# Designing a minibinder for a STAS/SEC14 domain

The binder covers a largely hydrophobic surface on a STAS/SEC14 domain-containing protein from Cytophagales, where strands form a floor bordered by helices and a loop.

Target sequence: MEDTIVLYEDTHLKSTFFTTKKYILNYWTGSGFLTDELFKEGMTGVAKAALEHDAKGILVNTLKFDLPISPELQQWYNENIVPMHLAAGITRMAFLLTDDFYAQLSIEQTMAEQQAKAQVTQYFNDYAKAEQWLMAPDSGLL

Starting binder, 72 residues in four helices: MSFEEILDRKLKALEKAGELSMDKVLEAVVEAYKEAKGEDSELFKKYFMVFQFIYMQSGGDAEVQKEIVKKQ

Here is the predicted structure of the unmutated complex.
């Protein structure tokens, strides 16, 4: 039995909170015609909903994401979304990639760099491994 | 060399040097595309967009993003 809550849903983004597993799945649909404004609306909706729940991490499905990222959108995200993620207690971000992207991106980035910012990131090409990492205990982040 | 082969070499060199970071990954994507003389443009666009998206959500710096976009 999956215990889930849909935090936000439109044509471009479905966000689901797994209430027992304590992570949010952000699934970008790749439906086409995603705009900066629709991206902002979706990310804001998810972040506000996360403030009302106890998620510890986010799994981002990148496989179909289709919006170019401008410096202005980067700045907006930093000012509007990151503070809400931090306030909600989100400490881990997992990115699900295709095998091709994962093979090219053989990044073994240390968690120490990310932990200095209270959030850590990791890359995966396997959903089950991403989920296991999001659910794993933090020895340094109780 | 293809775009992907050039990119792989650049990322492995960064990793060996202990310099691998997402901003360096984005720079490497742009540099590999230029070195491939603009071949594989659709693959380049996909890599750049996905890695920018990751960079943004990992707490990227908008000024760094601006400089990388200028190189494109």
């Amino acid at each position: 039995m999956e215990d889930t809550i849909v935090l936000y849903e439109d044509t471009h983004l479905k966000s689901t909170f797994f209430t027992t597993k304590k992570y949010i799945l952000n699934y970008w649909t790749g439906s086409g015609f995603l705009t900066d404004e629709l991206f902002k609306e979706g990310m804001t909706g998810v972040a506000k909903a996360a403030l009302e729940h106890d998620a510890k991490g986010i799994l981002v499905n990148t496989l179909k994401f289709d919006l170019p990222i401008s410096p202005e959108l980067q700045q907006w995200y930093n000012e509007n979304i990151v503070p809400m993620h931090l306030a909600a207690g989100i400490t881990r971000m997992a990115f699900l990639l295709t095998d091709d992207f994962y093979a090219q991106l053989s990044i073994e980035q240390t968690m120490a760099e990310q932990q200095a910012k209270a959030q850590v990131t990791q890359y995966f090409n396997d959903y089950a491994k991403a989920e296991q990492w999001l659910m794993a205990p933090d020895s340094g982040l109780l | 060399m293809s775009f992907e082969e050039i990119l792989d070499r650049k990322l492995k060199a960064l990793e060996k040097a202990g310099e691998l970071s997402m901003d360096k990954v984005l720079e490497a994507v742009v540099e590999a595309y230029k070195e491939a003389k603009g071949e594989d443009s659709e693959l380049f666009k996909k890599y750049f967009m996905v890695f920018q998206f990751i960079y943004m959500q990992s707490g990227g710096d908008a000024e760094v993003q601006k400089e990388i976009v200028k190189k494109q």

Binder helix 3 lies along the floor. Helices 1 and 2 meet the target helix carrying Gln104 and Leu105, while helix 4 rests near target Pro71.

All structures and binding effects here are computed, not measured, and may be mistaken. Each variant changes binder residues in the reference, the best design so far.

## 1. Positions 51 and 57

In helix 3, phenylalanine 51 goes to tyrosine and glutamine 57 to arginine. Phe51 contacts target Phe101 and Leu105; Gln57 contacts target Val60, Tyr77, Met93 and Phe95. Predicted affinity decreases sharply, and no reliable bound structure emerges. A hydroxyl or a long cation may fit these hydrophobic surroundings badly.

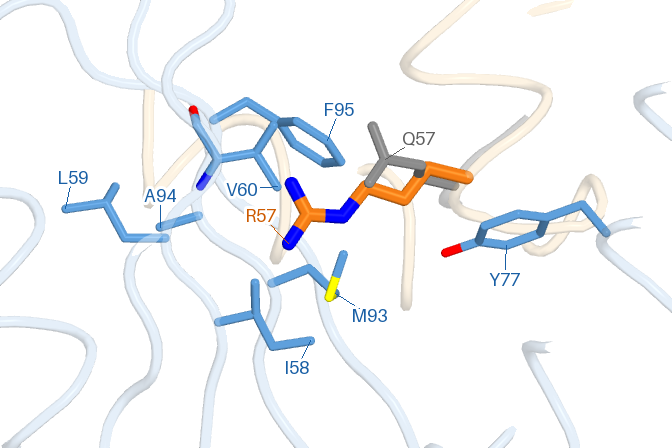
Glutamine 57 to arginine, overlaid on the reference pose near target Val60, Tyr77 and Phe95, with the old side chain gray, the new orange and target residues blue. The close-ups each come from a single predicted structure, whose polar contacts are dashed; the text goes by what most predictions agree on, which may be fewer bonds.

## 2. Positions 54 and 59

Isoleucine 54, against target Phe95, Leu97 and Tyr123, becomes phenylalanine. Loop glycine 59, grazing target Asn78, becomes alanine. The pair is predicted to be strongly deleterious, leaving the binder's placement uncertain. The ring may crowd the floor, or the loop may need glycine's flexibility.

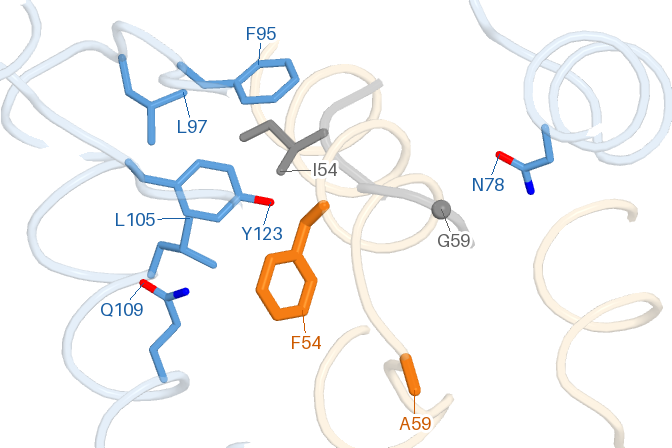
Isoleucine 54 to phenylalanine and glycine 59 to alanine, near target Asn78, Phe95 and Tyr123.

## 3. Positions 53 and 57

The changes are phenylalanine 53 to methionine and glutamine 57 to aspartate. Phe53 sits among target Trp28, Phe39, Val60, Thr62, Phe65 and Ile69, with Gln57 on the adjoining floor. This is a much poorer predicted binder. Asp57 hydrogen-bonds to target Tyr77, but Met53 misses Trp28, Phe39 and Ile69, suggesting an underfilled pocket.

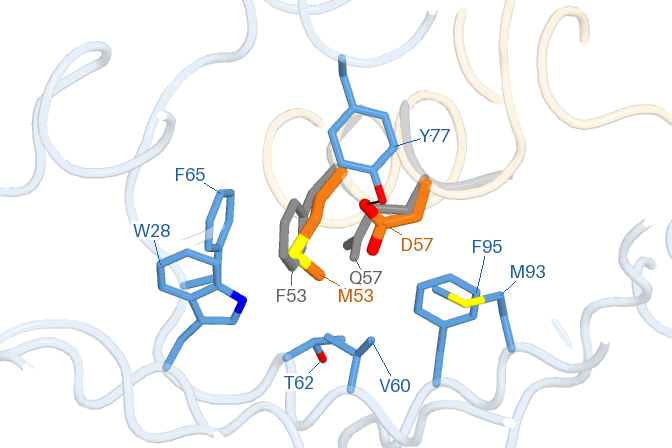
Phenylalanine 53 to methionine and glutamine 57 to aspartate, near target Trp28, Phe65 and Tyr77.

## 4. Positions 4 and 22

Glutamate 4 in helix 1, skimming target Gln104, becomes arginine. Methionine 22 in helix 2, against target Leu105 and Tyr123, becomes tryptophan. The result is predicted to be neutral. Arg4 forms a salt bridge with target Asp100, and Trp22 keeps the old partners while hydrogen-bonding to Tyr123. Lost packing at binder Val25 and Gln57 may offset these gains.

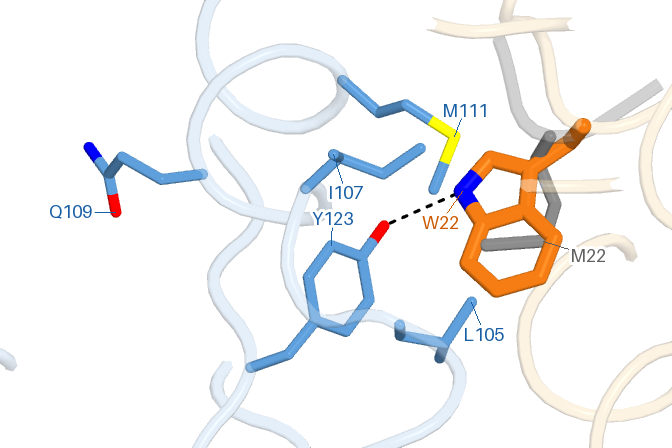
Methionine 22 to tryptophan, beside target Leu105 and Tyr123.

## 5. Positions 4 and 54

Glutamate 4, at the fringe of target Gln104, goes to alanine, and isoleucine 54, on the floor, to asparagine. Predicted affinity decreases steeply. Ala4 remains marginal, while Asn54 loses target Leu97. Burying a polar amide against hydrophobic residues is the likelier cost.

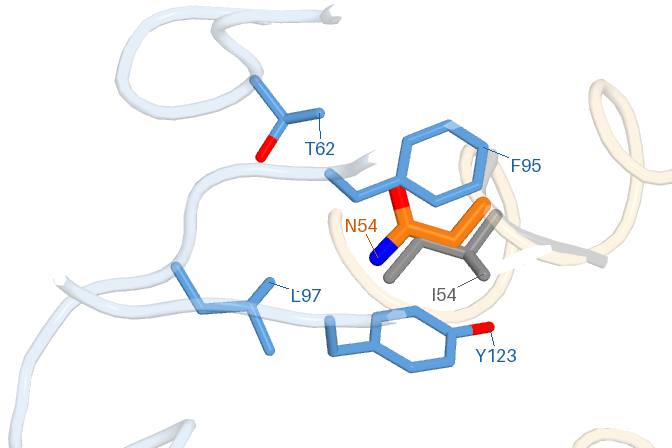
Isoleucine 54 to asparagine, near target Phe95, Leu97 and Tyr123.

## 6. Positions 7 and 51

Leucine 7, just reaching target Gln104, becomes methionine. Phenylalanine 51, spanning target Phe101 and Leu105, becomes isoleucine. Together they are predicted to diminish binding. Met7 settles against Gln104, but Ile51 loses Leu105, as do binder Met22 and Val25. The ring may organize this hydrophobic cluster.

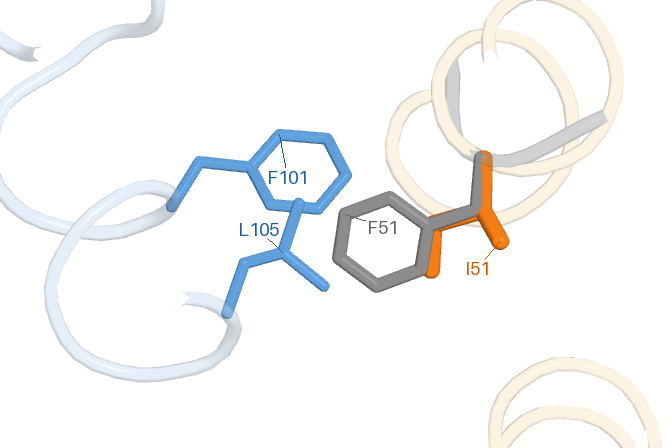
Phenylalanine 51 to isoleucine, beside target Phe101 and Leu105.

## 7. Positions 8 and 62

Aspartate 8, grazing target Gln104, changes to tyrosine. So does alanine 62 in helix 4, which touches target Gln74 and Gln75. Predicted affinity increases, and both changes enter the reference.

Tyr8 makes a backbone hydrogen bond with Gln104, and Tyr62 covers target Pro71, Glu72 and Gln75. Binder Glu4 also gains a backbone bond with Gln104, and binder Lys12 reaches target Ile107. Broad rings probably extend coverage at the interface's edges, though their separate contributions are unknown.

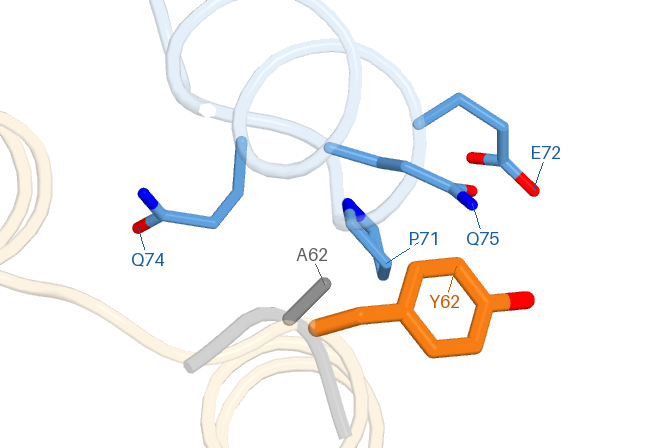
Alanine 62 to tyrosine, near target Pro71, Glu72 and Gln75.

## 8. Positions 15 and 52

Glutamate 15, against target Ile107, becomes glycine. Glutamine 52, hydrogen-bonded to the backbone of target Ile69, becomes arginine. The variant is predicted to diminish binding greatly. Arg52 adds bonds to target Ser70 and Gln74, but binder Met56 loses its backbone bond with Gln74, and Gly15 makes no lasting contact. Arginine may displace its neighbors, and glycine may loosen helix 1.

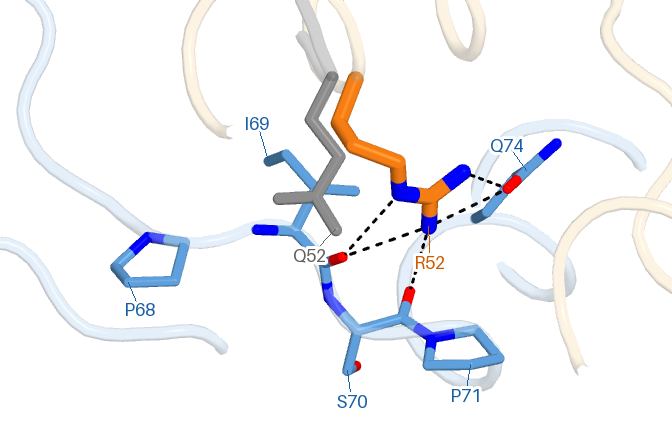
Glutamine 52 to arginine, near target Ile69, Ser70 and Gln74.

## 9. Positions 4 and 53

Both glutamate 4, near target Asp100 and bonded to Gln104, and phenylalanine 53, in the aromatic pocket, go to tyrosine. A large decrease in affinity is predicted. Tyr4 lies against Asp100 and Gln104, while Tyr53 hydrogen-bonds to target Trp28 but loses Thr62. That bond may not repay the cost of burying a hydroxyl.

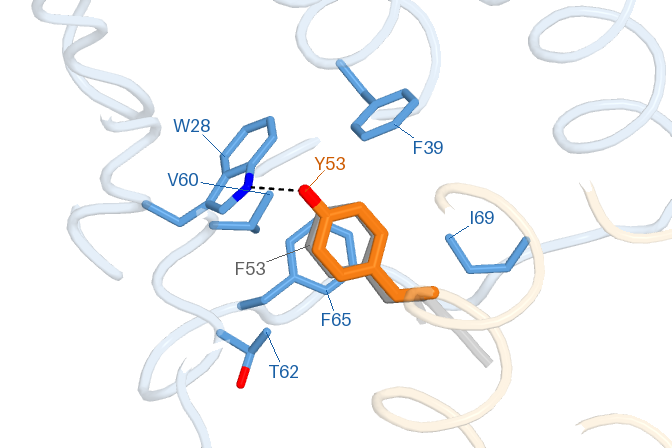
Phenylalanine 53 to tyrosine, among target Trp28, Phe39, Thr62 and Phe65.

## 10. Positions 57 and 69

Glutamine 57, against target Tyr77, Met93 and Phe95, becomes glutamate. Valine 69 in helix 4, brushing target Ile69 and Pro71, becomes threonine. This is a better predicted binder, and the reference takes both changes.

Glu57 keeps its packing and hydrogen-bonds to Tyr77, binder Ser58 reaches target Thr121, and Thr69 stays peripheral. Glutamate is thus the likelier contributor. Aspartate made the same bond in variant 3, but it is shorter and came with a changed position 53.

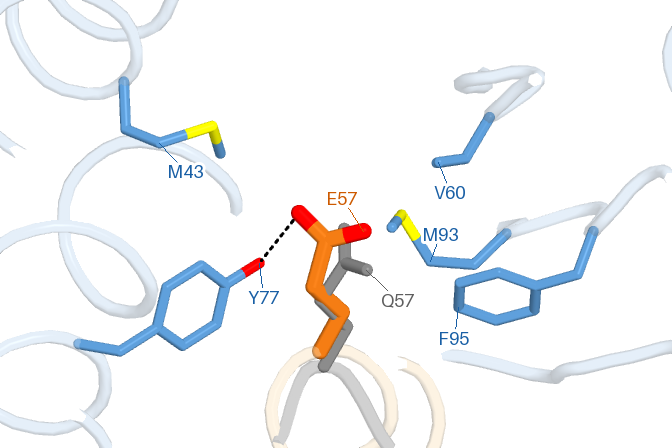
Glutamine 57 to glutamate, near target Tyr77, Met93 and Phe95.

## 11. Positions 4 and 56

Glutamate 4, near target Asp100, goes to arginine. Methionine 56, among target Phe39, Ile69, Leu73, Gln74 and Tyr77, goes to phenylalanine. The combination is predicted to be deleterious. Arg4 pairs with Asp100 and Phe56 keeps methionine's partners, yet binder Tyr8, Lys12 and Glu15 leave target Ile107. Either change could be shifting helix 1.

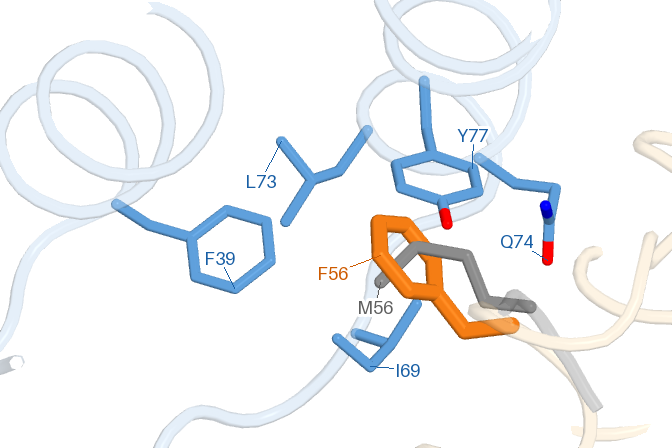
Methionine 56 to phenylalanine, among target Phe39, Ile69 and Tyr77.

## 12. Positions 11 and 51

Leucine 11, against target Gln104 and Ile107, becomes proline. Phenylalanine 51, against target Phe101, Gln104 and Leu105, becomes isoleucine. Predicted affinity decreases heavily. Neither new residue holds a contact, and binder Glu4, Leu7 and Tyr8 lose interactions with Gln104. Proline probably distorts helix 1, compounding the loss of the ring.

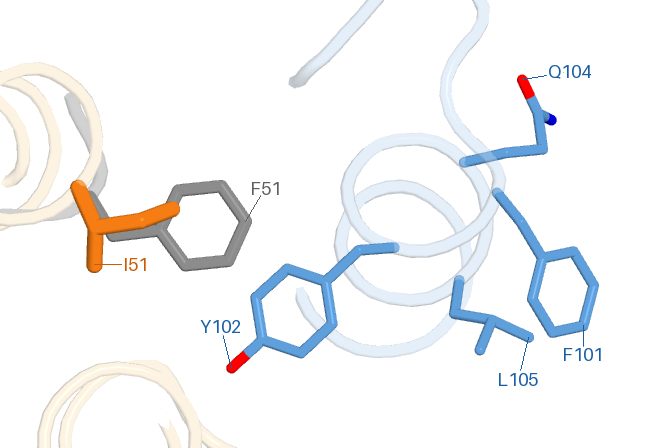
Phenylalanine 51 to isoleucine, near target Phe101, Gln104 and Leu105.

## 13. Positions 4 and 7

Glutamate 4 goes to isoleucine and leucine 7 to glycine; both old residues meet target Gln104. The changes are predicted to be highly deleterious. Ile4 lies against Gln104, but Gly7 and binder Phe51 lose it, and binder Met56 loses its bond with target Gln74. Removing the leucine may unsettle the helix and shift the whole binder.

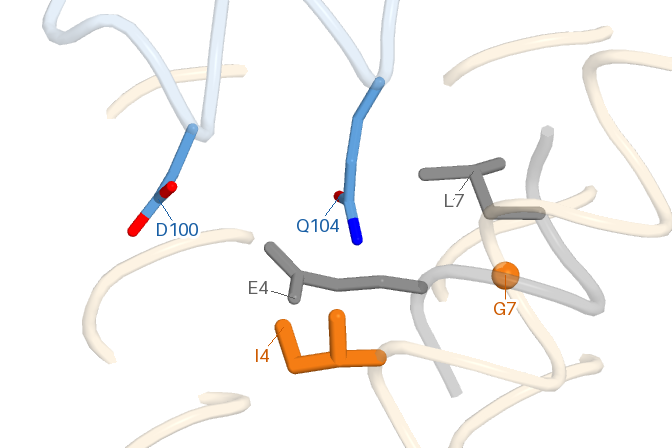
Glutamate 4 to isoleucine and leucine 7 to glycine, beside target Asp100 and Gln104.

## 14. Positions 4 and 52

Glutamate 4, bonded to target Gln104, becomes tyrosine, and glutamine 52, bonded to target Ile69, becomes phenylalanine. A far poorer predicted binder results. Tyr4 retains the backbone bond, whereas Phe52 touches Ile69 without a side-chain donor to offer it. Binder Met56 again loses its bond with target Gln74, suggesting that glutamine helps position helix 3.

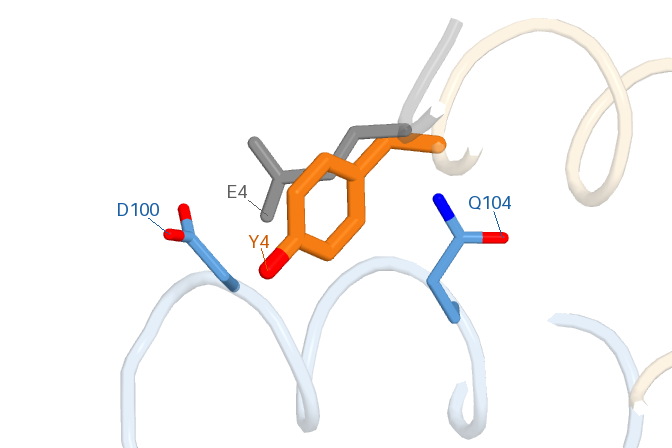
Glutamate 4 to tyrosine, beside target Asp100 and Gln104.

## 15. Positions 51 and 53

Phenylalanine 51, beside target Phe101 and Leu105, changes to tryptophan, and phenylalanine 53, in the pocket, to leucine. This is predicted to diminish binding severely. Trp51 trades target Gln104 for Tyr123, while Leu53 retains only target Phe39 and Phe65. Leucine seems too small, and tryptophan may add crowding.

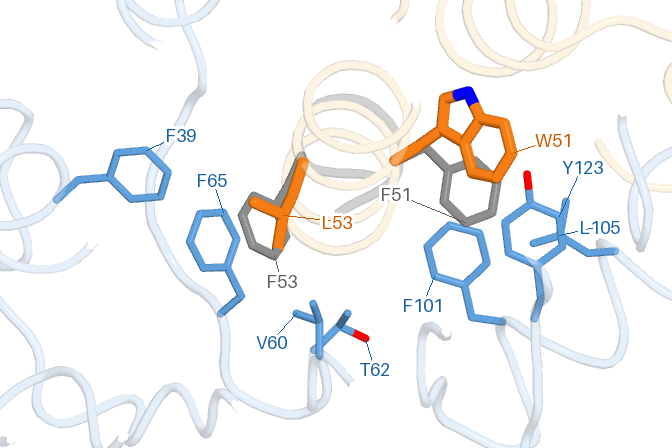
Phenylalanine 51 to tryptophan and phenylalanine 53 to leucine, near target Phe39, Phe65, Phe101 and Tyr123.

## 16. Positions 18 and 21

In the loop after helix 1, glycine 18 becomes tyrosine and serine 21 phenylalanine. The originals lightly touch target Met111 and Glu108, respectively. Predicted affinity decreases drastically, with no dependable docking. The turn may need small residues, though the contacts cannot establish why.

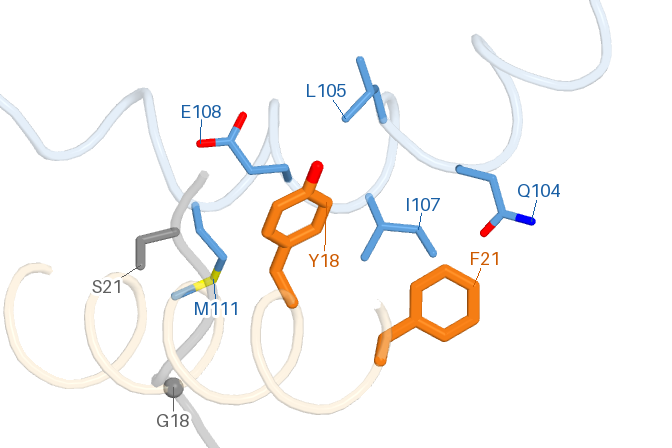
Glycine 18 to tyrosine and serine 21 to phenylalanine, overlaid on the reference pose near target Glu108 and Met111.

## 17. Positions 51 and 56

Phenylalanine 51, against target Phe101 and Leu105, goes to proline. Methionine 56, against target Phe39 and Tyr77, goes to alanine. The effect is predicted to be strongly deleterious, and the bound arrangement becomes uncertain. Two large hydrophobic side chains are gone, and proline probably kinks helix 3.

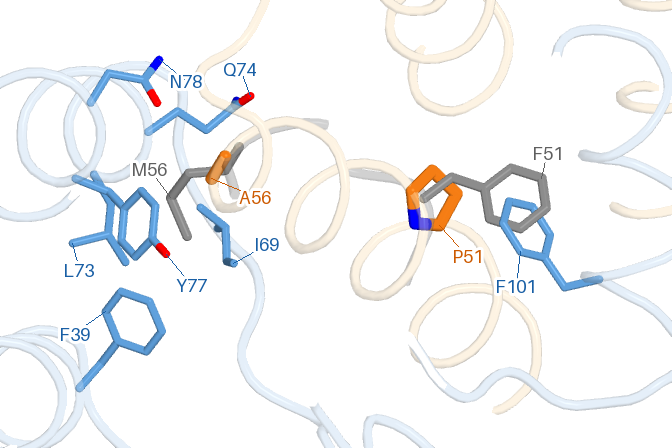
Phenylalanine 51 to proline and methionine 56 to alanine, near target Phe39, Tyr77 and Phe101.

## 18. Positions 25 and 51

Valine 25, touching target Glu108, becomes arginine, and phenylalanine 51, touching target Phe101, Gln104 and Leu105, becomes histidine. The variant is a much poorer predicted binder. Arg25 hydrogen-bonds to target Gln109 and the nearby backbone, but His51 keeps only Leu105. The new polar contacts apparently cannot replace hydrophobic packing.

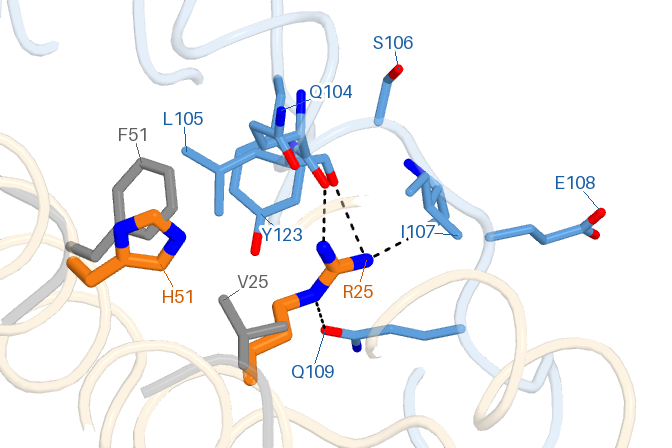
Valine 25 to arginine and phenylalanine 51 to histidine, near target Gln104, Leu105 and Gln109.

## 19. Positions 12 and 50

Lysine 12, against target Ile107, goes to leucine, and valine 50, against target Phe101, to isoleucine. Predicted affinity is essentially unchanged, so the reference stays. Ile50 adds target Phe65, while Leu12 mostly withdraws from Ile107 and binder Met49 loses target Pro68. These small shifts plausibly cancel.

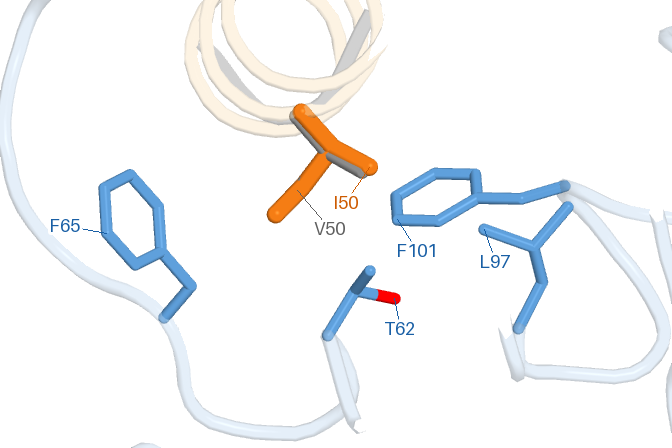
Valine 50 to isoleucine, near target Phe65 and Phe101.

## What this target wants from a binder

The best design is variant 10, a far better predicted binder than the start, with a confidently modelled interface. It carries Tyr8, Glu57, Tyr62 and Thr69.

Final sequence: MSFEEILYRKLKALEKAGELSMDKVLEAVVEAYKEAKGEDSELFKKYFMVFQFIYMESGGDYEVQKEITKKQ

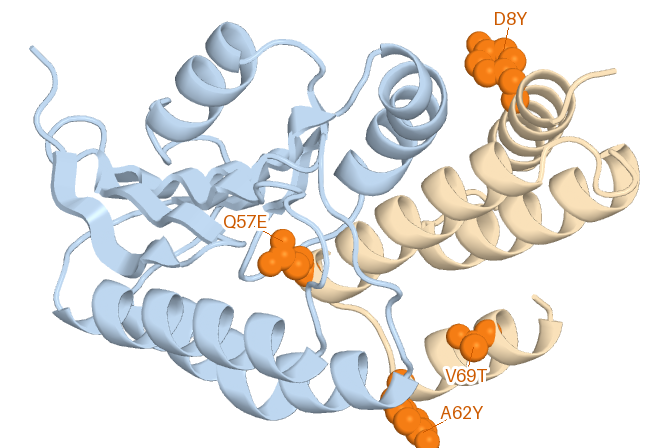
The final complex, target pale blue and binder pale orange, with side chains that differ from the start as orange spheres.

Because changes came in pairs, preferences at single positions are inferences. The predictions favor a hydrophobic core on binder helix 3: Phe53 in the pocket of target Trp28, Phe39 and Phe65, Phe51 against target Phe101 and Leu105, aliphatic Ile54 on the floor, and flexible Met56 beside target Tyr77. Every variant replacing one of these has lower predicted affinity.

Around that core, the predictions favor glutamine at binder position 52, donating to the backbone of target Ile69, and glutamate at 57, accepting from target Tyr77. At the edges they favor tyrosines at 8 and 62, with Leu7 and Leu11 holding helix 1 against target Gln104. Binder positions 12, 22 and 50 appear more tolerant.

They disfavor proline or glycine within the contacting helices, bulky residues in the loop after helix 1, polar groups at 51, 53 or 54, and extra hydrogen bonds or salt bridges gained at the expense of packing.